# Fitting a nanobody to holo-[acyl-carrier-protein] synthase

How can a binder cover a greasy patch that is ringed with charge? This site on bacterial holo-[acyl-carrier-protein] synthase sets phenylalanines, tryptophans and aliphatic side chains among arginines and glutamates. Hiding nonpolar surface from water is generally favorable, but burying a charge without a partner is costly.

The target sequence: MIIAIGIDLIEISRIEEVFSRQGERFARRVFTDAEVEYCEARASRFASYAARFAAKEAAMKALGTGWADGIAWRDIEVVRDERGTPSLELRGRALARLAEVGASKAHLSLTHSNDLAMAQVILEA

The starting binder, a 124-residue nanobody: DVQLVESGGGLVHPGGSLRLSCAASGRTLSIYAVGWFRQAPGKDREFVAAINWRGTLTYYADSVQGRFTISRDNDKNSVYLQMNSLKPEDTAVYYCAAQLLRLSPSEPEDYDYWGRGTQVTVSS

This is the structural model for those sequences.
Amino acid sequence: MIIAIGIDLIEISRIEEVFSRQGERFARRVFTDAEVEYCEARASRFASYAARFAAKEAAMKALGTGWADGIAWRDIEVVRDERGTPSLELRGRALARLAEVGASKAHLSLTHSNDLAMAQVILEA
Amino acid sequence: DVQLVESGGGLVHPGGSLRLSCAASGRTLSIYAVGWFRQAPGKDREFVAAINWRGTLTYYADSVQGRFTISRDNDKNSVYLQMNSLKPEDTAVYYCAAQLLRLSPSEPEDYDYWGRGTQVTVSS
Repeated sequence: MIIAIGIDLIEISRIEEVFSRQGERFARRVFTDAEVEYCEARASRFASYAARFAAKEAAMKALGTGWADGIAWRDIEVVRDERGTPSLELRGRALARLAEVGASKAHLSLTHSNDLAMAQVILEA
Repeated sequence: DVQLVESGGGLVHPGGSLRLSCAASGRTLSIYAVGWFRQAPGKDREFVAAINWRGTLTYYADSVQGRFTISRDNDKNSVYLQMNSLKPEDTAVYYCAAQLLRLSPSEPEDYDYWGRGTQVTVSS
């Protein structure tokens, strides 16, 4: 049963601009070490970062959270399975919130084109 | 790059009201989350209020909750801080700041652009 849906769209150039202004502080604030390692290995690294930021935003929207509700950006991690398919791993307060809304699974799809990255999250019971 | 200009400051008696404006040039504010900070003489800069780029999320410091309201008008390329029930402890220079994302409402280091500030003085 579908519990909630979240979607987010972000400009890749906006992510690039934040990196140019904030550097590693932004990366450490928002992305896990594994996410940074993956993104830095990509030729189009800012597209990979932007897609992951969109995934975290989409997850927060699906969870119905407000600004500063205690969910850390790093508690919502984009991981990859054996086939290389992106998926979400939730921890801490994000995981607790998933249970609070009555969901047990979070599904993820990512894409990017031109200067846009997009993510969709579906919460399932 | 964006340049921010605050206006609307001034002298007001306790219990009075002021409306601060933050206007942008160079780029539209509609792509930024915006925050207000203030700094009293001899004190550290403190967070007041923030609003995301769509205006759907707001956050307030405890000391101003219920008295101040942040809003935005993207058609006028402006963000406002309506300050009601003003107290002497609200006396400060008020700064408008913008961030490219909405990382944290209250952390100054997450704000990428800053205005020069406008003085608000609340006294008898």

Numbering is sequential along each chain and follows no antibody scheme. The binder's three loops, CDR1, CDR2 and CDR3, all meet the site. Every structure and outcome here is computed, not measured. Each round mutates the running best, and only improvements are carried forward.

## 1. Leu57Phe

Binder Leu57, in CDR2, rests against target Trp67. Once Leu57Phe is made, the binder is predicted to grip about as tightly as the starting design. The ring lies against target Gly66 instead, apparently an even trade. Leucine stays.

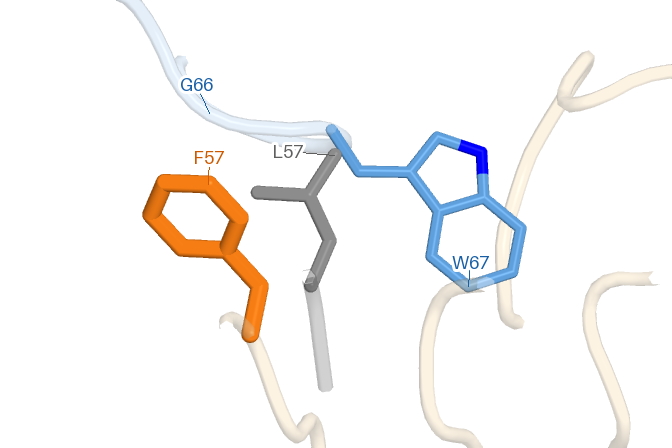
Leu57Phe, with the old side chain gray, the new one orange, and target Gly66 and Trp67 blue. These views use one predicted model apiece and draw its polar contacts as dashes; the discussion ignores those that don't recur across predictions.

## 2. Leu101Gly

In CDR3, binder Leu101 nestles among target Arg14, Ile15, Val18, Phe26 and Phe53. After Leu101Gly, the predicted affinity is lower. The variant cannot be placed reliably, so its contacts are unknown. Glycine probably leaves a hydrophobic hollow unfilled and makes the loop floppier.

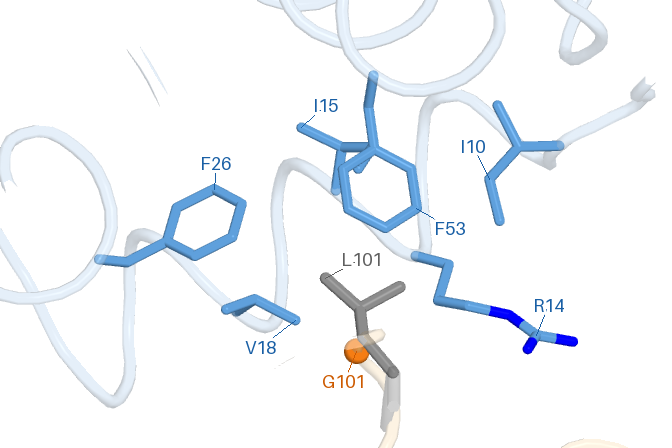
Leu101Gly laid onto the earlier design's pose, with target Ile10, Arg14, Ile15, Val18, Phe26 and Phe53.

## 3. Leu29Ser

Binder Leu29, in CDR1, has no lasting contact with the target. For the Leu29Ser variant, we'd expect stronger binding than the running best's, so it is carried forward.

Serine only grazes target Arg14. Elsewhere, binder Tyr32, Leu101 and Arg102 gain packing against target Trp67, Ile10 and Glu57, respectively, while some CDR3 backbone hydrogen bonds disappear. The benefit may be indirect, arising from how the loops settle.

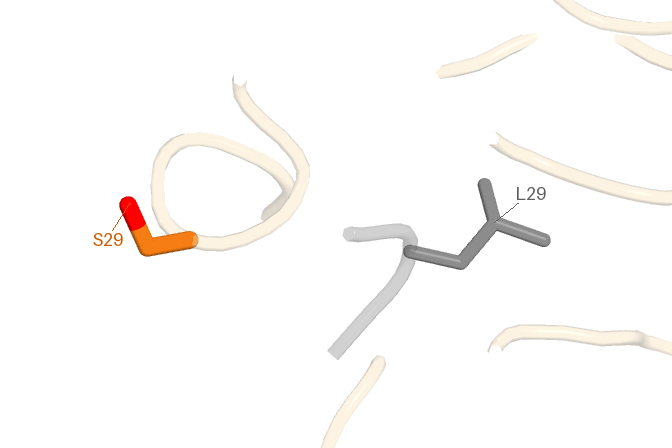
Leu29Ser, with the old binder laid onto the new pose and no target residue near enough to draw.

## 4. Leu103Phe

Binder Leu103, in CDR3, touches target Phe26, Phe53 and Trp73 and makes a backbone hydrogen bond to target Trp67. Modelled with Leu103Phe, the binder underperforms the running best. The ring exchanges target Phe53 for Val30 and keeps the other contacts. This aromatic cluster may accommodate a branched side chain more easily than a large, flat one.

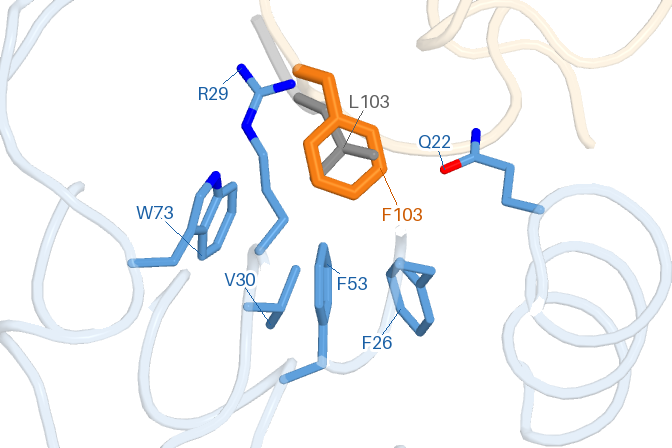
Leu103Phe with target Phe26, Val30, Phe53 and Trp73.

## 5. Ser106Glu/Pro108Glu

Neither Ser106 nor Pro108 of the binder's CDR3 steadily touches the target. In silico, the Ser106Glu/Pro108Glu variant's affinity is on par with the running best's. Neither glutamate finds a partner, suggesting that negative charge alone does little, even near an arginine-rich site. The pair is dropped.

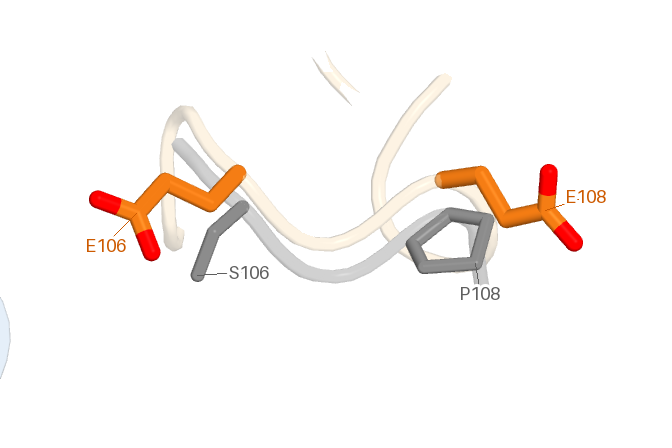
Ser106Glu/Pro108Glu, with no target residue close enough to show.

## 6. Arg102Tyr

Binder Arg102, in CDR3, lies against target Trp67 and Glu57, forming a salt bridge with the latter. Once Arg102Tyr is made, the binder is expected to hold the target more loosely. Tyrosine still meets target Trp67 but loses Glu57. New contacts from other binder residues to target Arg14 apparently cannot repay the lost charge pair.

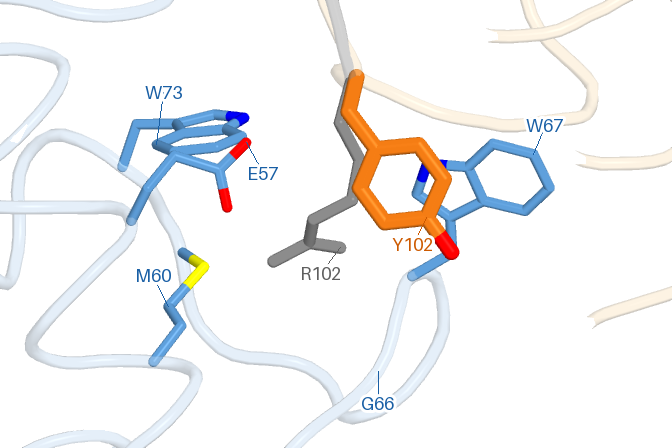
Arg102Tyr with target Glu57, Met60, Trp67 and Trp73.

## 7. Glu109Thr

Binder Glu109, in CDR3, leans on target Arg25 and makes a backbone hydrogen bond to it. After Glu109Thr, the computed affinity is essentially the same. Threonine preserves these contacts and adds a hydrogen bond to that arginine, so the negative charge seems dispensable here. The running best keeps glutamate.

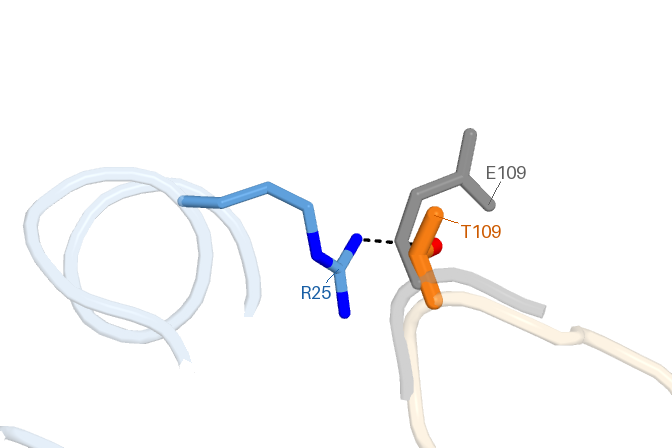
Glu109Thr beside target Arg25.

## 8. Tyr113Pro

At the end of CDR3, binder Tyr113 hydrogen-bonds to target Glu17 and rests on target Arg21. For Tyr113Pro, we'd expect weaker binding than the running best's.

Proline still touches the arginine but has no hydrogen bond to donate. Neighboring binder Asp112 also trades its hydrogen bonds to target Arg21 and Gln22 for a salt bridge with that arginine. The missing hydroxyl, the constrained backbone or both could be responsible.

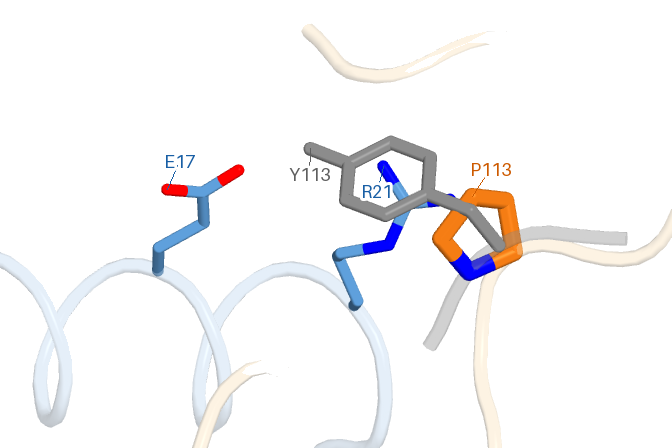
Tyr113Pro with target Glu17 and Arg21.

## 9. Ser30Trp

Binder Ser30, in CDR1, only brushes target Arg14. In silico, the Ser30Trp variant's affinity improves over the running best's, and the mutation joins Leu29Ser.

The indole spreads across target Ser13, Arg14 and Glu17, and binder Leu100 regains its backbone hydrogen bond to target Arg14. Covering this helix surface seems to outweigh losing the salt bridge between binder Arg27 and target Glu17.

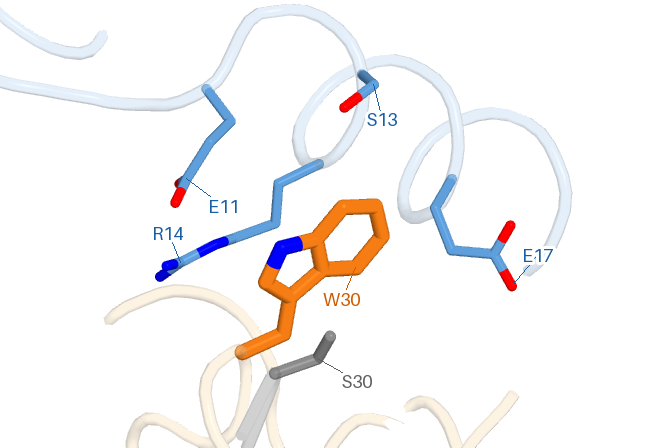
Ser30Trp with target Glu11, Ser13, Arg14 and Glu17.

## 10. Leu101Val/Ser104Tyr

In CDR3, binder Leu101 contacts target Ile10, Arg14, Ile15, Val18, Phe26 and Phe53, while binder Ser104 scarcely reaches target Arg29 and Trp67. Modelled with Leu101Val/Ser104Tyr, the binder outperforms the running best, and both mutations are kept.

Valine retains target Val18, Phe26 and Phe53, and tyrosine settles against target Arg29 and Trp73. Binder Trp30 gains a backbone hydrogen bond to target Arg14, and binder Asn52 meets target Trp67. Plausibly valine, unlike glycine, fills enough of the hollow while tyrosine widens the interface, but neither can be credited alone.

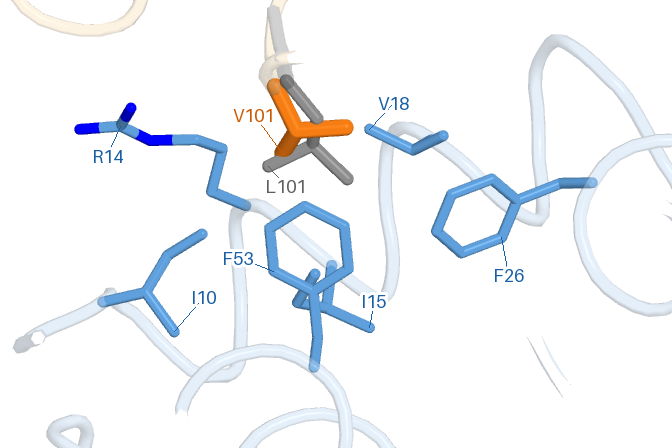
Leu101Val with target Ile10, Arg14, Ile15, Val18, Phe26 and Phe53.

## 11. Leu100Val/Glu109Met

Within CDR3, binder Leu100 lies along target Arg14, Glu17 and Val18, and binder Glu109 now forms a salt bridge with target Arg25. Once Leu100Val/Glu109Met is made, the predicted grip is looser than the running best's.

Valine no longer reaches target Glu17, and methionine touches target Arg25 without pairing its charge. Since threonine is tolerated at binder position 109, suspicion leans toward the shortened leucine, though this round cannot separate the two.

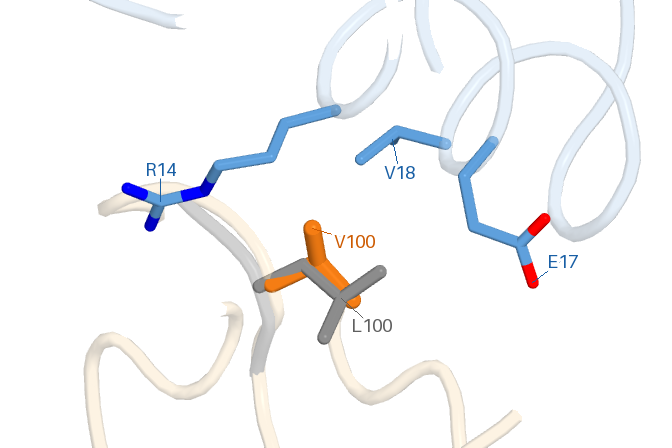
Leu100Val with target Arg14, Glu17 and Val18.

## 12. Tyr113His

Binder Tyr113 still spans target Glu17 and Arg21. After Tyr113His, the modelled affinity is lower. Histidine keeps the packing on the arginine but, like proline, loses the hydrogen bond to the glutamate. That shared loss suggests that the reach of tyrosine's hydroxyl matters.

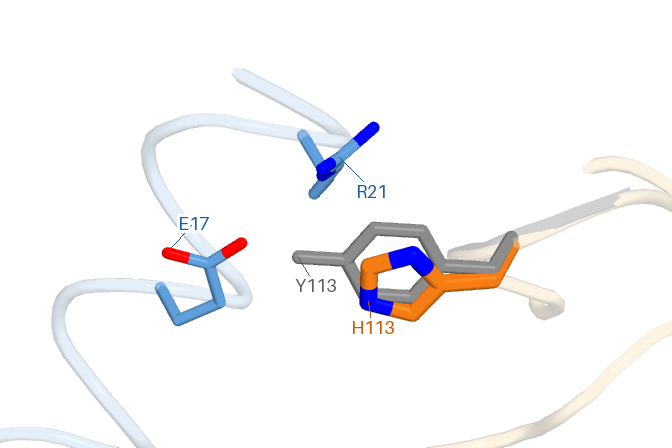
Tyr113His with target Glu17 and Arg21.

## 13. Ala33Ser

Binder Ala33, in CDR1, sits against target Trp67. For Ala33Ser, we'd expect binding on par with the running best's. Serine makes the same contact, so either small side chain seems to fit. Alanine remains.

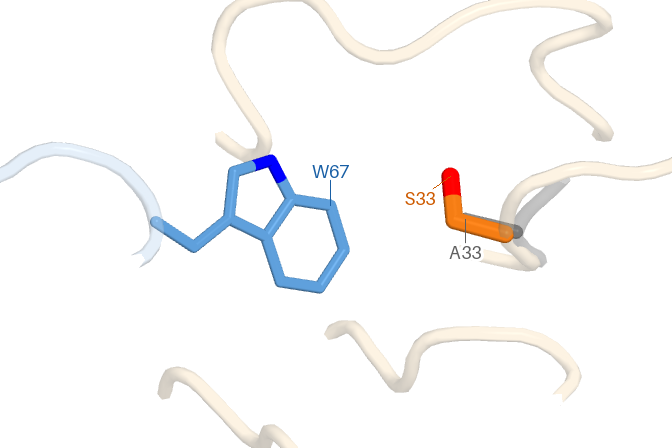
Ala33Ser beside target Trp67.

## 14. Leu103Tyr/Asp110Phe

In CDR3, binder Leu103 now touches target Phe26 and Trp73. Binder Asp110 makes a salt bridge with target Arg29 and a backbone hydrogen bond to target Gln22. In silico, the Leu103Tyr/Asp110Phe variant's affinity declines sharply.

Tyrosine leaves target Phe26 for Arg29 and Val30. Phenylalanine lies against target Gln22, Phe26 and Arg29 without aspartate's polar bonds, and binder Tyr104 loses its hold on target Arg29. Crowding and a broken charge pair probably both contribute, in unknown shares.

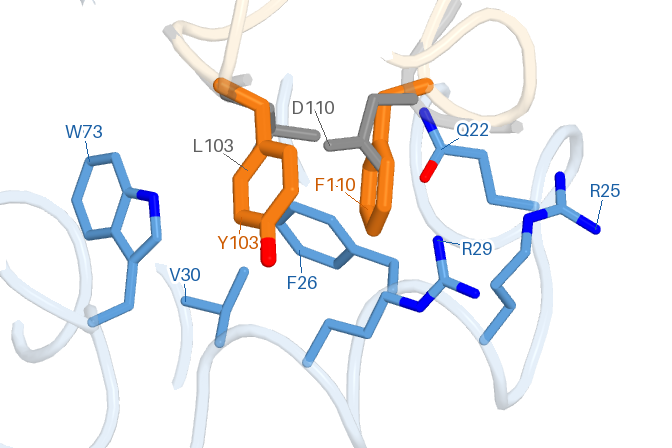
Leu103Tyr/Asp110Phe with target Gln22, Phe26, Arg29, Val30 and Trp73.

## 15. Tyr104Arg

Binder Tyr104, in CDR3, rests on target Arg29 and Trp73. Modelled with Tyr104Arg, the binder falls short of the running best. The new arginine loses the tryptophan and puts its positive charge beside target Arg29. Repulsion and lost aromatic packing are the likely costs.

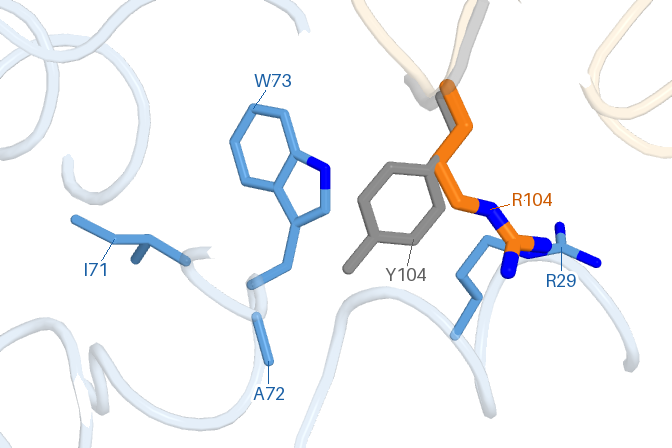
Tyr104Arg with target Arg29, Ile71, Ala72 and Trp73.

## 16. Asp112Lys

Binder Asp112, in CDR3, hydrogen-bonds to target Gln22 and holds target Arg21 through packing and a backbone hydrogen bond. Once Asp112Lys is made, the binder is predicted to grip far more loosely.

Lysine finds a salt bridge with target Glu17, but gives up the original hydrogen bonds and brings like charge near target Arg21. Binder Tyr113 also loses contact with that arginine. The new charge pair apparently cannot compensate for the disrupted network.

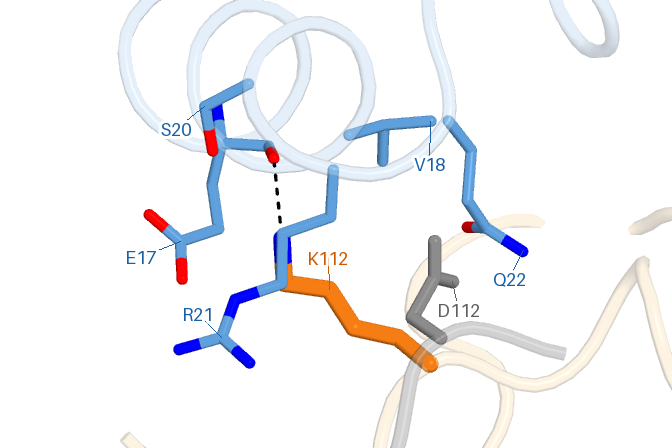
Asp112Lys with target Glu17, Arg21 and Gln22.

## 17. Arg102Phe

Binder Arg102 now contacts target Met60 and Trp67 while pairing with target Glu57. After Arg102Phe, the computed affinity is much lower.

The ring touches target Trp67 and Trp73, but the salt bridge is gone, and binder Leu103 loses its contacts with those tryptophans. As with tyrosine, aromatic packing seems a poor substitute for the charge pair.

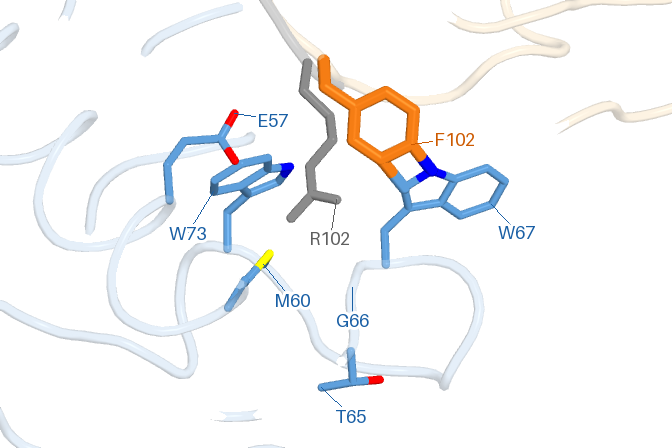
Arg102Phe with target Glu57, Met60, Trp67 and Trp73.

## What this target wants

The overall best comes from round 10 and carries Leu29Ser/Ser30Trp/Leu101Val/Ser104Tyr. It is predicted to bind far better than the starting design, and its interface is modelled with confidence.

Its sequence: DVQLVESGGGLVHPGGSLRLSCAASGRTSWIYAVGWFRQAPGKDREFVAAINWRGTLTYYADSVQGRFTISRDNDKNSVYLQMNSLKPEDTAVYYCAAQLVRLYPSEPEDYDYWGRGTQVTVSS

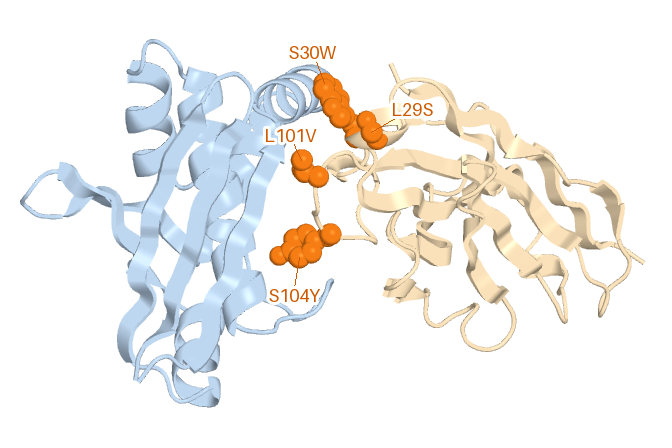
The final complex, with the target pale blue, the binder pale orange and side chains that differ from the start as orange spheres.

The predictions favor an interface carried by the binder's CDR3. Aliphatic side chains suit its center: Leu100 along the helix bearing target Val18, and Val101 and Leu103 against the target's aromatic cluster. Around them, they favor matched polar partners: binder Arg102 with target Glu57, binder Asp112 with target Arg21 and Gln22, and binder Tyr113 with target Glu17. Binder Asp110 with target Arg29 probably belongs here too, though it is never mutated alone.

Large aromatics are favored where a serine hardly reached the target, at binder position 30 and, alongside Val101, at 104. Serine is preferred to leucine at binder position 29, while positions 33, 57, 106, 108 and 109 tolerate some change without gain.

In the binder, the predictions argue against glycine at 101, rings at 102 or 103, losing the hydrogen bond from 113, and positive charge at 104 or 112, where it faces the target's arginines.